# A nanobody against a YCII-related domain

The binder covers a patch where a helix lies beside several strands, mixing hydrophobic side chains, charged groups and exposed backbone. The target is a YCII-related domain-containing protein from Candidatus Aeolococcus gillhamiae, and the binder is a nanobody.

Target sequence: MKYMLLIRSPADTPVRREDMLPRHEKFIEATGRRGKLVDGAELADVTTATTLRRQGNDTIVTDGPHAETKEHLGGYYLIDCADLDEAIEIGRDVPLVDGATLEIRPLVEH

Starting nanobody: QVQLQESGGGLVQAGGSLRLSCAASGSISSDALMGWYRQAPGKQREFVAISDGVSANYAGSVKGRFTISRDNAKNTVYLQMNSLEPEDTAVYYCNVVQGWTMYWGQGTQVTVSA

Co-folded model of the target and the binder:
């Protein structure tokens, strides 16, 4: 069963990106060895986002993220595991800075 | 940046064998994770095998039939596929892990006919 692990970090975090990369590499290595990791990537800074929004018959294109929030999506993992309990177990190992959140959401299977 | 190129795919009859190769270019460490995933038509990509250069792990469906190996001098990972079954038909993707990013090749088609 596949789950998205969505990492959202505070916009004003003092922790540097480069200090977190080794921790993410260790998580990927350990989870990959278990055969549970399908994909993962860091996203570029939120200032690089572009938002398309349908408004009536038009599509509005704006610079910046979907919403003006204090937390922004910084990256993701896609995992394949038995159930939500295992997804939570794997999620506990995801590197998070203070104030960050991890959202665990199952993929819809058609 | 890491660039990956797979080769060795093709058409084979059930029970046959193929050897896939993946050459990595760019800056990678000798202990980086290198592996293989596959995607069958209409299905999501699934894990096949992974190696850190010392040990290996396999999906249950291929264990005993597939063997991953590496040539660190050539930055190349191999997948020896034996006792192929029609269910092994897929595009096979090479993978390298570096930092928070999984790098992928373009894929090579493997088709196993009954």
């Amino acid at each position: 069963m596949k789950y998205m692990l969505l990492i959202r970090s505070p916009a004003d975090t003092p922790v540097r990106r480069e200090d977190m990369l080794p921790r993410h590499e260790k998580f990927i290595e350990a989870t990959g060895r278990r055969g549970k990791l399908v994909d993962g990537a860091e996203l570029a800074d939120v200032t690089t986002a572009t938002t398309l929004r349908r408004q009536g018959n038009d599509t509005i294109v704006t610079d910046g993220p979907h919403a003006e929030t204090k937390e922004h999506l910084g990256g993701y993992y896609l995992i394949d595991c038995a159930d939500l309990d295992e997804a939570i177990e794997i999620g506990r190992d995801v590197p998070l800075v203070d104030g960050a959140t991890l959202e665990i959401r199952p993929l819809v299977e058609h | 940046q890491v660039q990956l190129q797979e080769s060795g795919g093709g058409l084979v009859q059930a029970g046959g064998s193929l050897r896939l190769s993946c050459a990595a270019s760019g800056s990678i460490s000798s202990d980086a994770l290198m592996g293989w995933y596959r995607q069958a038509p209409g299905k999501q990509r699934e894990f096949v095998a992974i190696s850190d250069g010392v040990s290996a792990n396999y999906a249950g469906s291929v264990k005993g039939r597939f063997t991953i190996s590496r040539d660190n001098a050539k930055n190349t990972v191999y997948l020896q596929m034996n006792s192929l079954e029609p269910e092994d038909t897929a595009v096979y993707y090479c993978n390298v892990v570096q930092g928070w990013t999984m790098y992928w090749g373009q894929g090579t088609q493997v088709t196993v006919s009954a």

Numbering is sequential along each chain, not by an antibody scheme. Every structure, gain, loss and neutral result here is a computational estimate, not a measurement. Each round makes substitutions in the best design so far and is compared with it.

## CDR3 and the CDR2 edge

Round 1 combines N57V and T101N. In CDR2, N57 rests on target R33 and hydrogen-bonds to its backbone, while T101 in CDR3 grazes target I28, G40 and E42. Predicted binding is essentially unchanged, so the starting design stays. V57 keeps the packing without the bond, and N101 meets target A41 and bonds to the E42 backbone. Gain and loss may cancel.

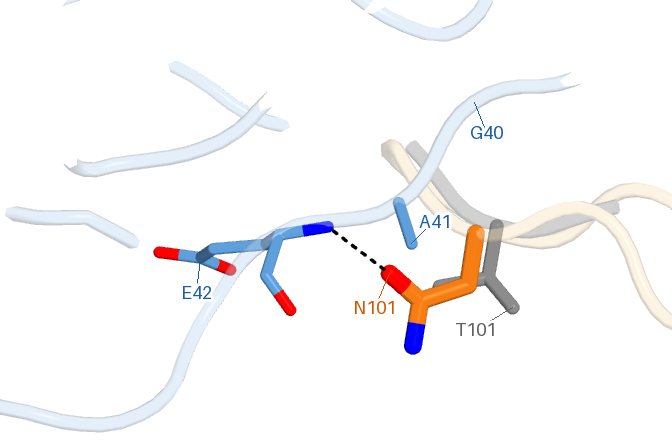
T101N near target G40, A41 and E42, with the old side chain gray, the new one orange and target residues blue. Only one of the repeated predictions is pictured each time, with dashes for its possible hydrogen bonds; the text goes by what most predictions agree on, which may be fewer bonds.

Round 2 tries T101K alone, at the same lightly touching threonine. It is predicted to weaken binding and is dropped. Lysine only brushes target I28 and G40, forming no salt bridge with E42, so it may bring length and charge without finding a partner.

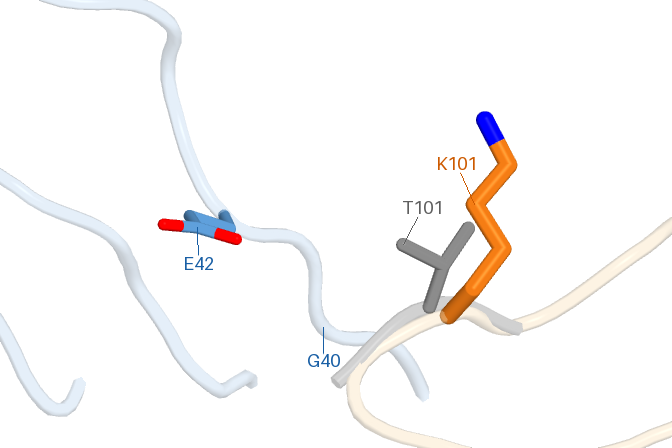
T101K beside target G40 and E42.

Round 3 pairs N57Q, at the contact with target R33, with W100S. The CDR3 tryptophan sits between helix and strands, against target I7, H24, A41, E42, G75 and Y77, and hydrogen-bonds to Y77. The calculation strongly disfavors the pair. No reliable pose emerges. Serine probably leaves this pocket underfilled, though its effect is not isolated.

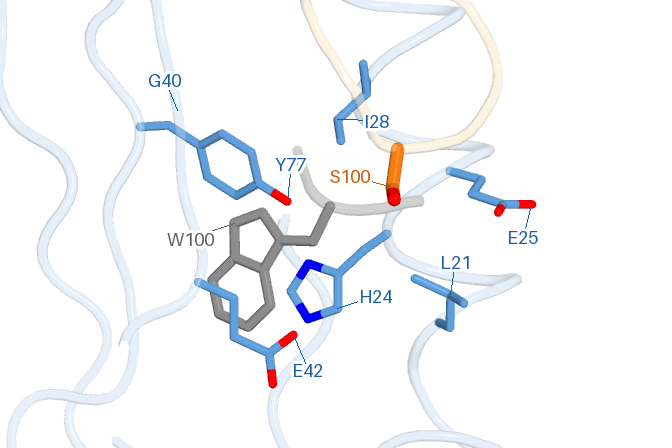
W100S among target L21, H24, E25, I28, E42 and Y77.

Round 4 makes L33I and G99N. L33 in CDR1 leans on target E29, and G99 in CDR3 skims target L21, H24, E25 and I28. Binding is predicted to weaken sharply. The model cannot place the binder with confidence. A side chain at 99 might crowd the helix, but the branched isoleucine could also contribute.

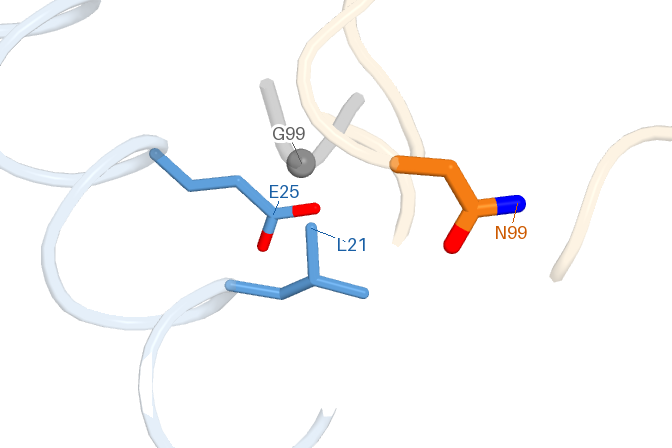
G99N near target L21 and E25.

Round 5 brings V97L and M102H, both in CDR3. V97 touches target I28, while M102 lies along target L37, V38 and D39 and pairs its backbone with G40. This variant is heavily disfavored by the calculation. With no dependable pose, we can only suspect that a larger leucine or a rigid, polar ring disturbs the fit.

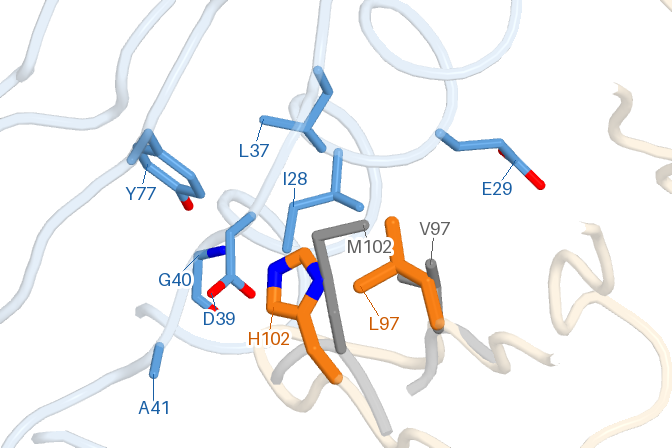
M102H and V97L laid onto the earlier pose, near target I28, L37, D39 and G40.

In round 6, N57F replaces the asparagine on target R33, and G99V replaces the glycine skimming the helix. A large loss of binding is predicted. The binder's placement is uncertain. Valine may restrict a loop that glycine leaves flexible, although the phenylalanine is not ruled out.

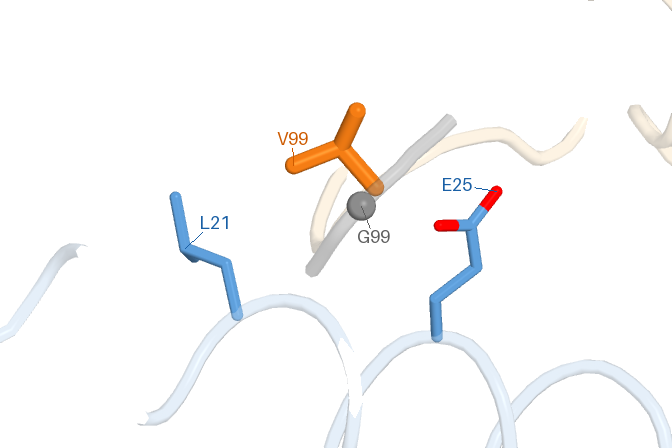
G99V beside target L21 and E25.

## The pocket and the helix arginine

Round 7 changes the helix-side glycine and the pocket tryptophan together, with G99R and W100V. The calculation is neutral on the pair, which is not adopted. R99 forms a salt bridge with target E25, and V100 contacts target L21, H24, E25 and I28. Binder V97 loses its packing on I28, and binder M102 and W104 lose their bonds to target G40 and D39. New helix contacts seem to offset lost strand contacts, and position 99 can evidently hold a long side chain in this setting.

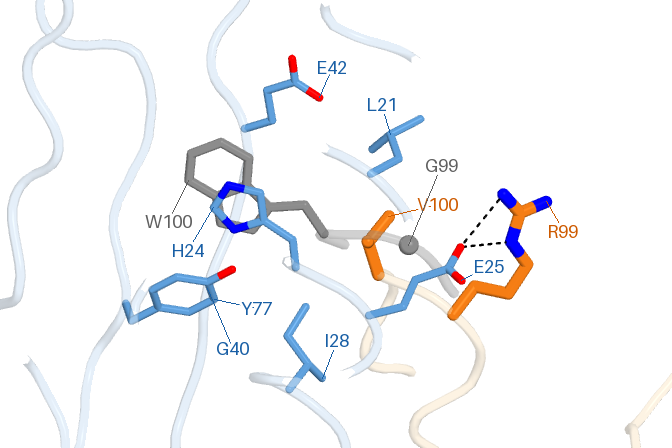
W100V and G99R with target L21, H24, E25, I28 and Y77.

Round 8 tests D52Y and W100K, replacing a CDR2 aspartate salt-bridged to target R33 and the tryptophan in the pocket. The pair is disfavored by the calculation. Y52 still touches R33 but cannot pair with its charge. K100 reaches target L21 and forms a salt bridge with E42, while the same contacts of binder V97, M102 and W104 vanish. One new ion pair apparently cannot repay these losses.

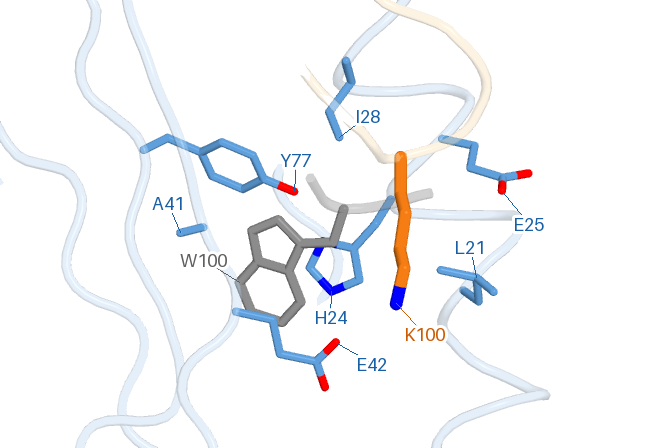
W100K among target L21, H24, A41, E42 and Y77.

Round 9 introduces D52L and N57P, at the two CDR2 residues that make polar contacts with target R33. Predicted binding holds about level, and the starting design remains the best so far. L52 now rests on target E29, and P57 on R33. Nonpolar packing seems able to stand in for the salt bridge and hydrogen bond.

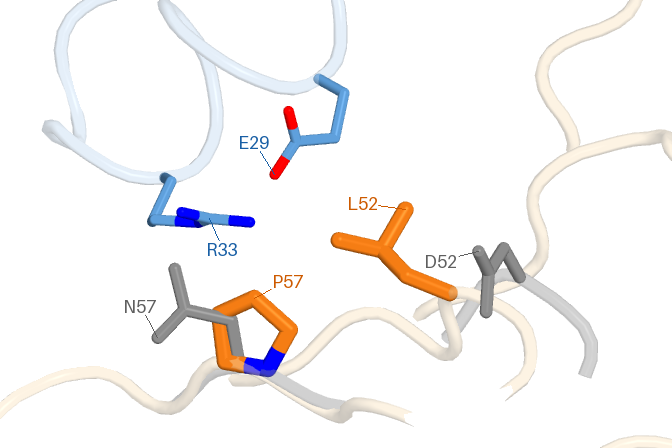
N57P and D52L near target E29 and R33, with the old binder laid onto the new pose.

Round 10 applies W100A and M102Y to the residues filling the pocket and lining target L37 to D39. The substitutions are predicted to weaken binding greatly. No trustworthy complex results. Alanine probably leaves a cavity, and tyrosine may fit the strand poorly.

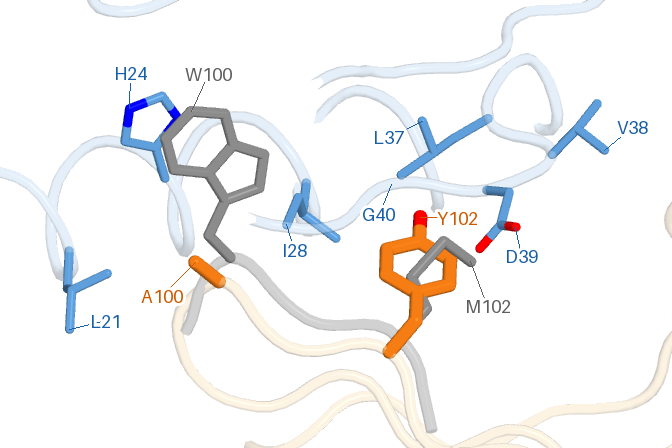
W100A and M102Y laid onto the earlier pose, near target H24, I28 and L37 to G40.

## Position 99 beside the helix

Round 11 makes only G99F, where glycine lightly contacts target L21, H24, E25 and I28. The calculation disfavors it by a wide margin. The pose is unreliable, and here a single substitution is responsible. A rigid ring probably finds no room beside W100, whereas the tolerated arginine was flexible and had a smaller neighbor.

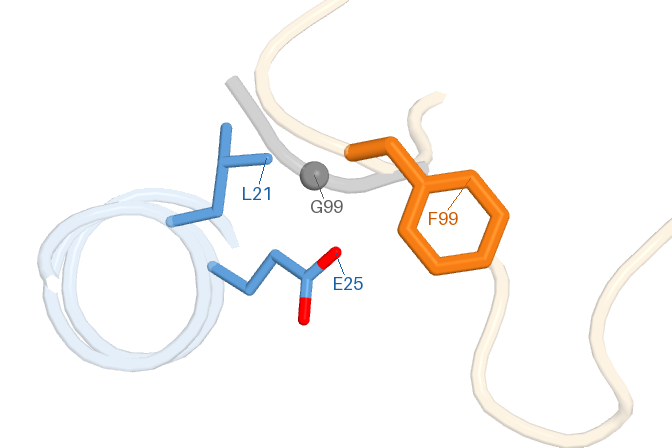
G99F near target L21 and E25.

Round 12 couples G99H, facing the same helix, with M102S, at the methionine along the target strand. Predicted binding falls steeply. Again the model settles on no clear arrangement. Ring crowding at 99 and lost packing at 102 are both plausible.

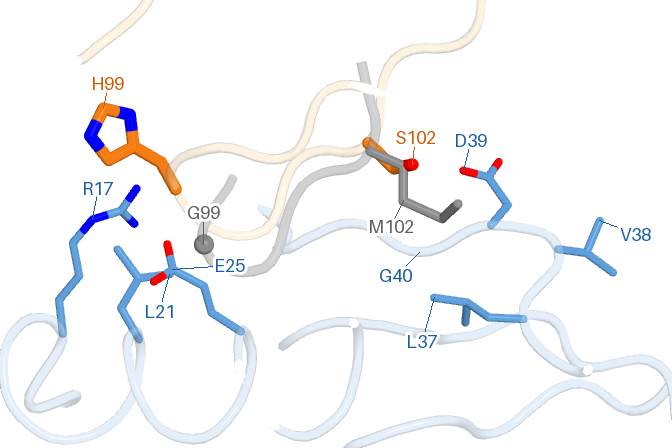
M102S and G99H with target L21, E25 and L37 to G40.

Round 13 replaces the helix-side glycine and pocket tryptophan with G99Y and W100Q. The combination is strongly disfavored by the calculation. It yields no credible pose. Shrinking residue 100 does not rescue a ring at 99 here, though polar glutamine may itself suit the pocket poorly.

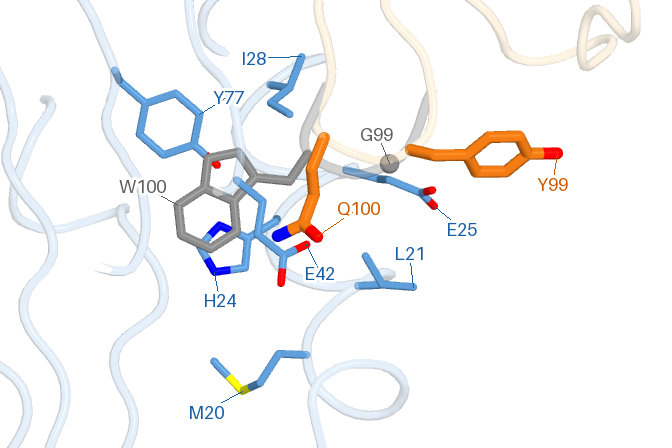
W100Q and G99Y among target L21, H24, E25, I28 and Y77.

## CDR1 and CDR3 along the helix

Round 14 makes L33N, replacing the CDR1 leucine on target E29. It is predicted to strengthen binding and becomes the best design so far. N33 merely grazes target E25, and framework Q44 loses contact with target K2. The contacts do not explain the gain, though a neutral polar group may suit the acidic surroundings better than leucine.

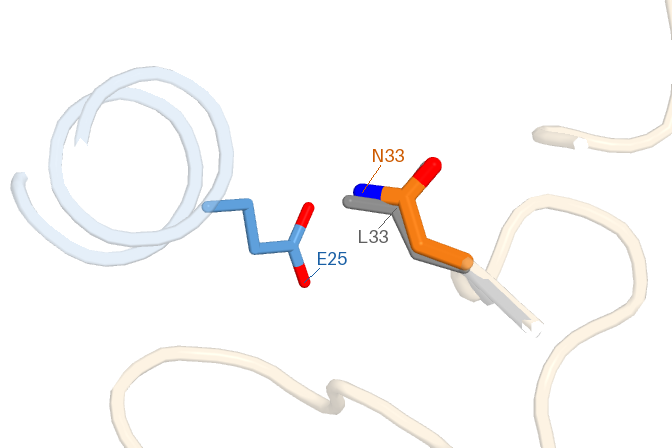
L33N near target E25, with the old binder laid onto the new pose.

Round 15 builds on that design with N33D and V97D, at residues that graze target E25 and pack against target I28, respectively. Binding is predicted to weaken severely, so N33 and V97 stay. No pose is dependable. Two added negative charges near target E25 and E29 probably bring repulsion, and aspartate is a poor partner for isoleucine.

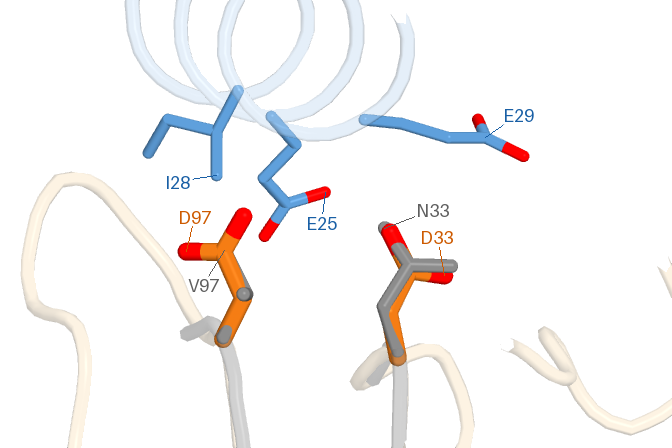
V97D and N33D laid onto the earlier pose, near target E25, I28 and E29.

Round 16 combines Q98Y and W100M. Q98 in CDR3 just brushes target E25, while W100 fills its pocket, now hydrogen-bonding to both target Y77 and the Y76 backbone. The pair is favored by the calculation and is kept. Y98 packs against target L21. M100 gives up those bonds but retains most pocket contacts, packs on Y76 and pairs its backbone with target A41. A flexible hydrophobic chain and added helix coverage may both help, but neither is tested alone.

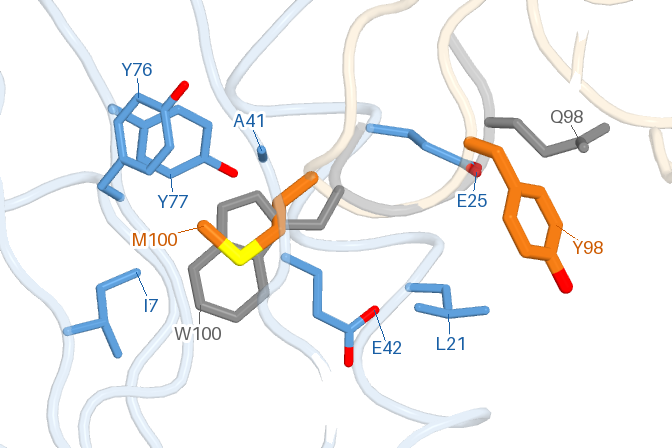
W100M and Q98Y with target I7, L21, A41, E42, Y76 and Y77.

The best design overall carries L33N, Q98Y and W100M. It is predicted to bind far more strongly than the start, with moderate confidence in its modelled interface.

Final nanobody: QVQLQESGGGLVQAGGSLRLSCAASGSISSDANMGWYRQAPGKQREFVAISDGVSANYAGSVKGRFTISRDNAKNTVYLQMNSLEPEDTAVYYCNVVYGMTMYWGQGTQVTVSA

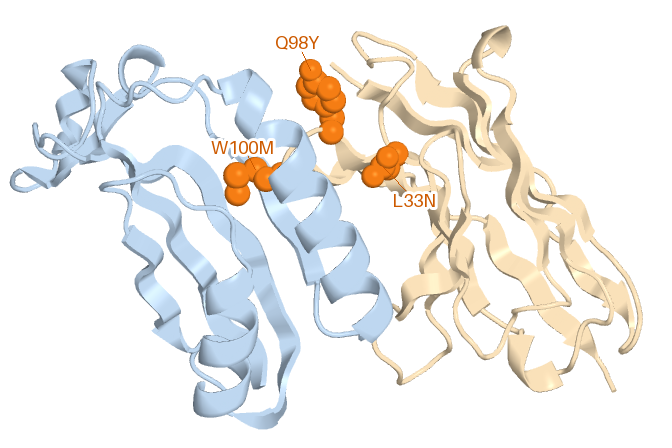
The final complex, with the target pale blue, the binder pale orange and side chains that differ from the start as orange spheres.

## What this target wants

The predictions favor an interface carried by CDR3. Binder position 100 suits a large hydrophobic side chain, methionine or tryptophan, in the pocket lined by target I7, H24, A41 and Y77. Binder residues 100 to 102 hydrogen-bond to the target backbone from G40 to E42, and framework W104 bonds to target D39. Methionine at 102 and valine at 97 cover target I28 and are worth keeping, although their replacements were always tested in pairs.

Along the helix, the predictions favor neutral asparagine at binder 33, glycine at 99 and, alongside M100, tyrosine at 98 against target L21. Binder positions 52 and 57, near target R33, accept some nonpolar replacements.

They argue against rings at binder 99, lysine at 101 and, on evidence from paired substitutions, very small or polar residues at 100 and added negative charge facing the acidic helix.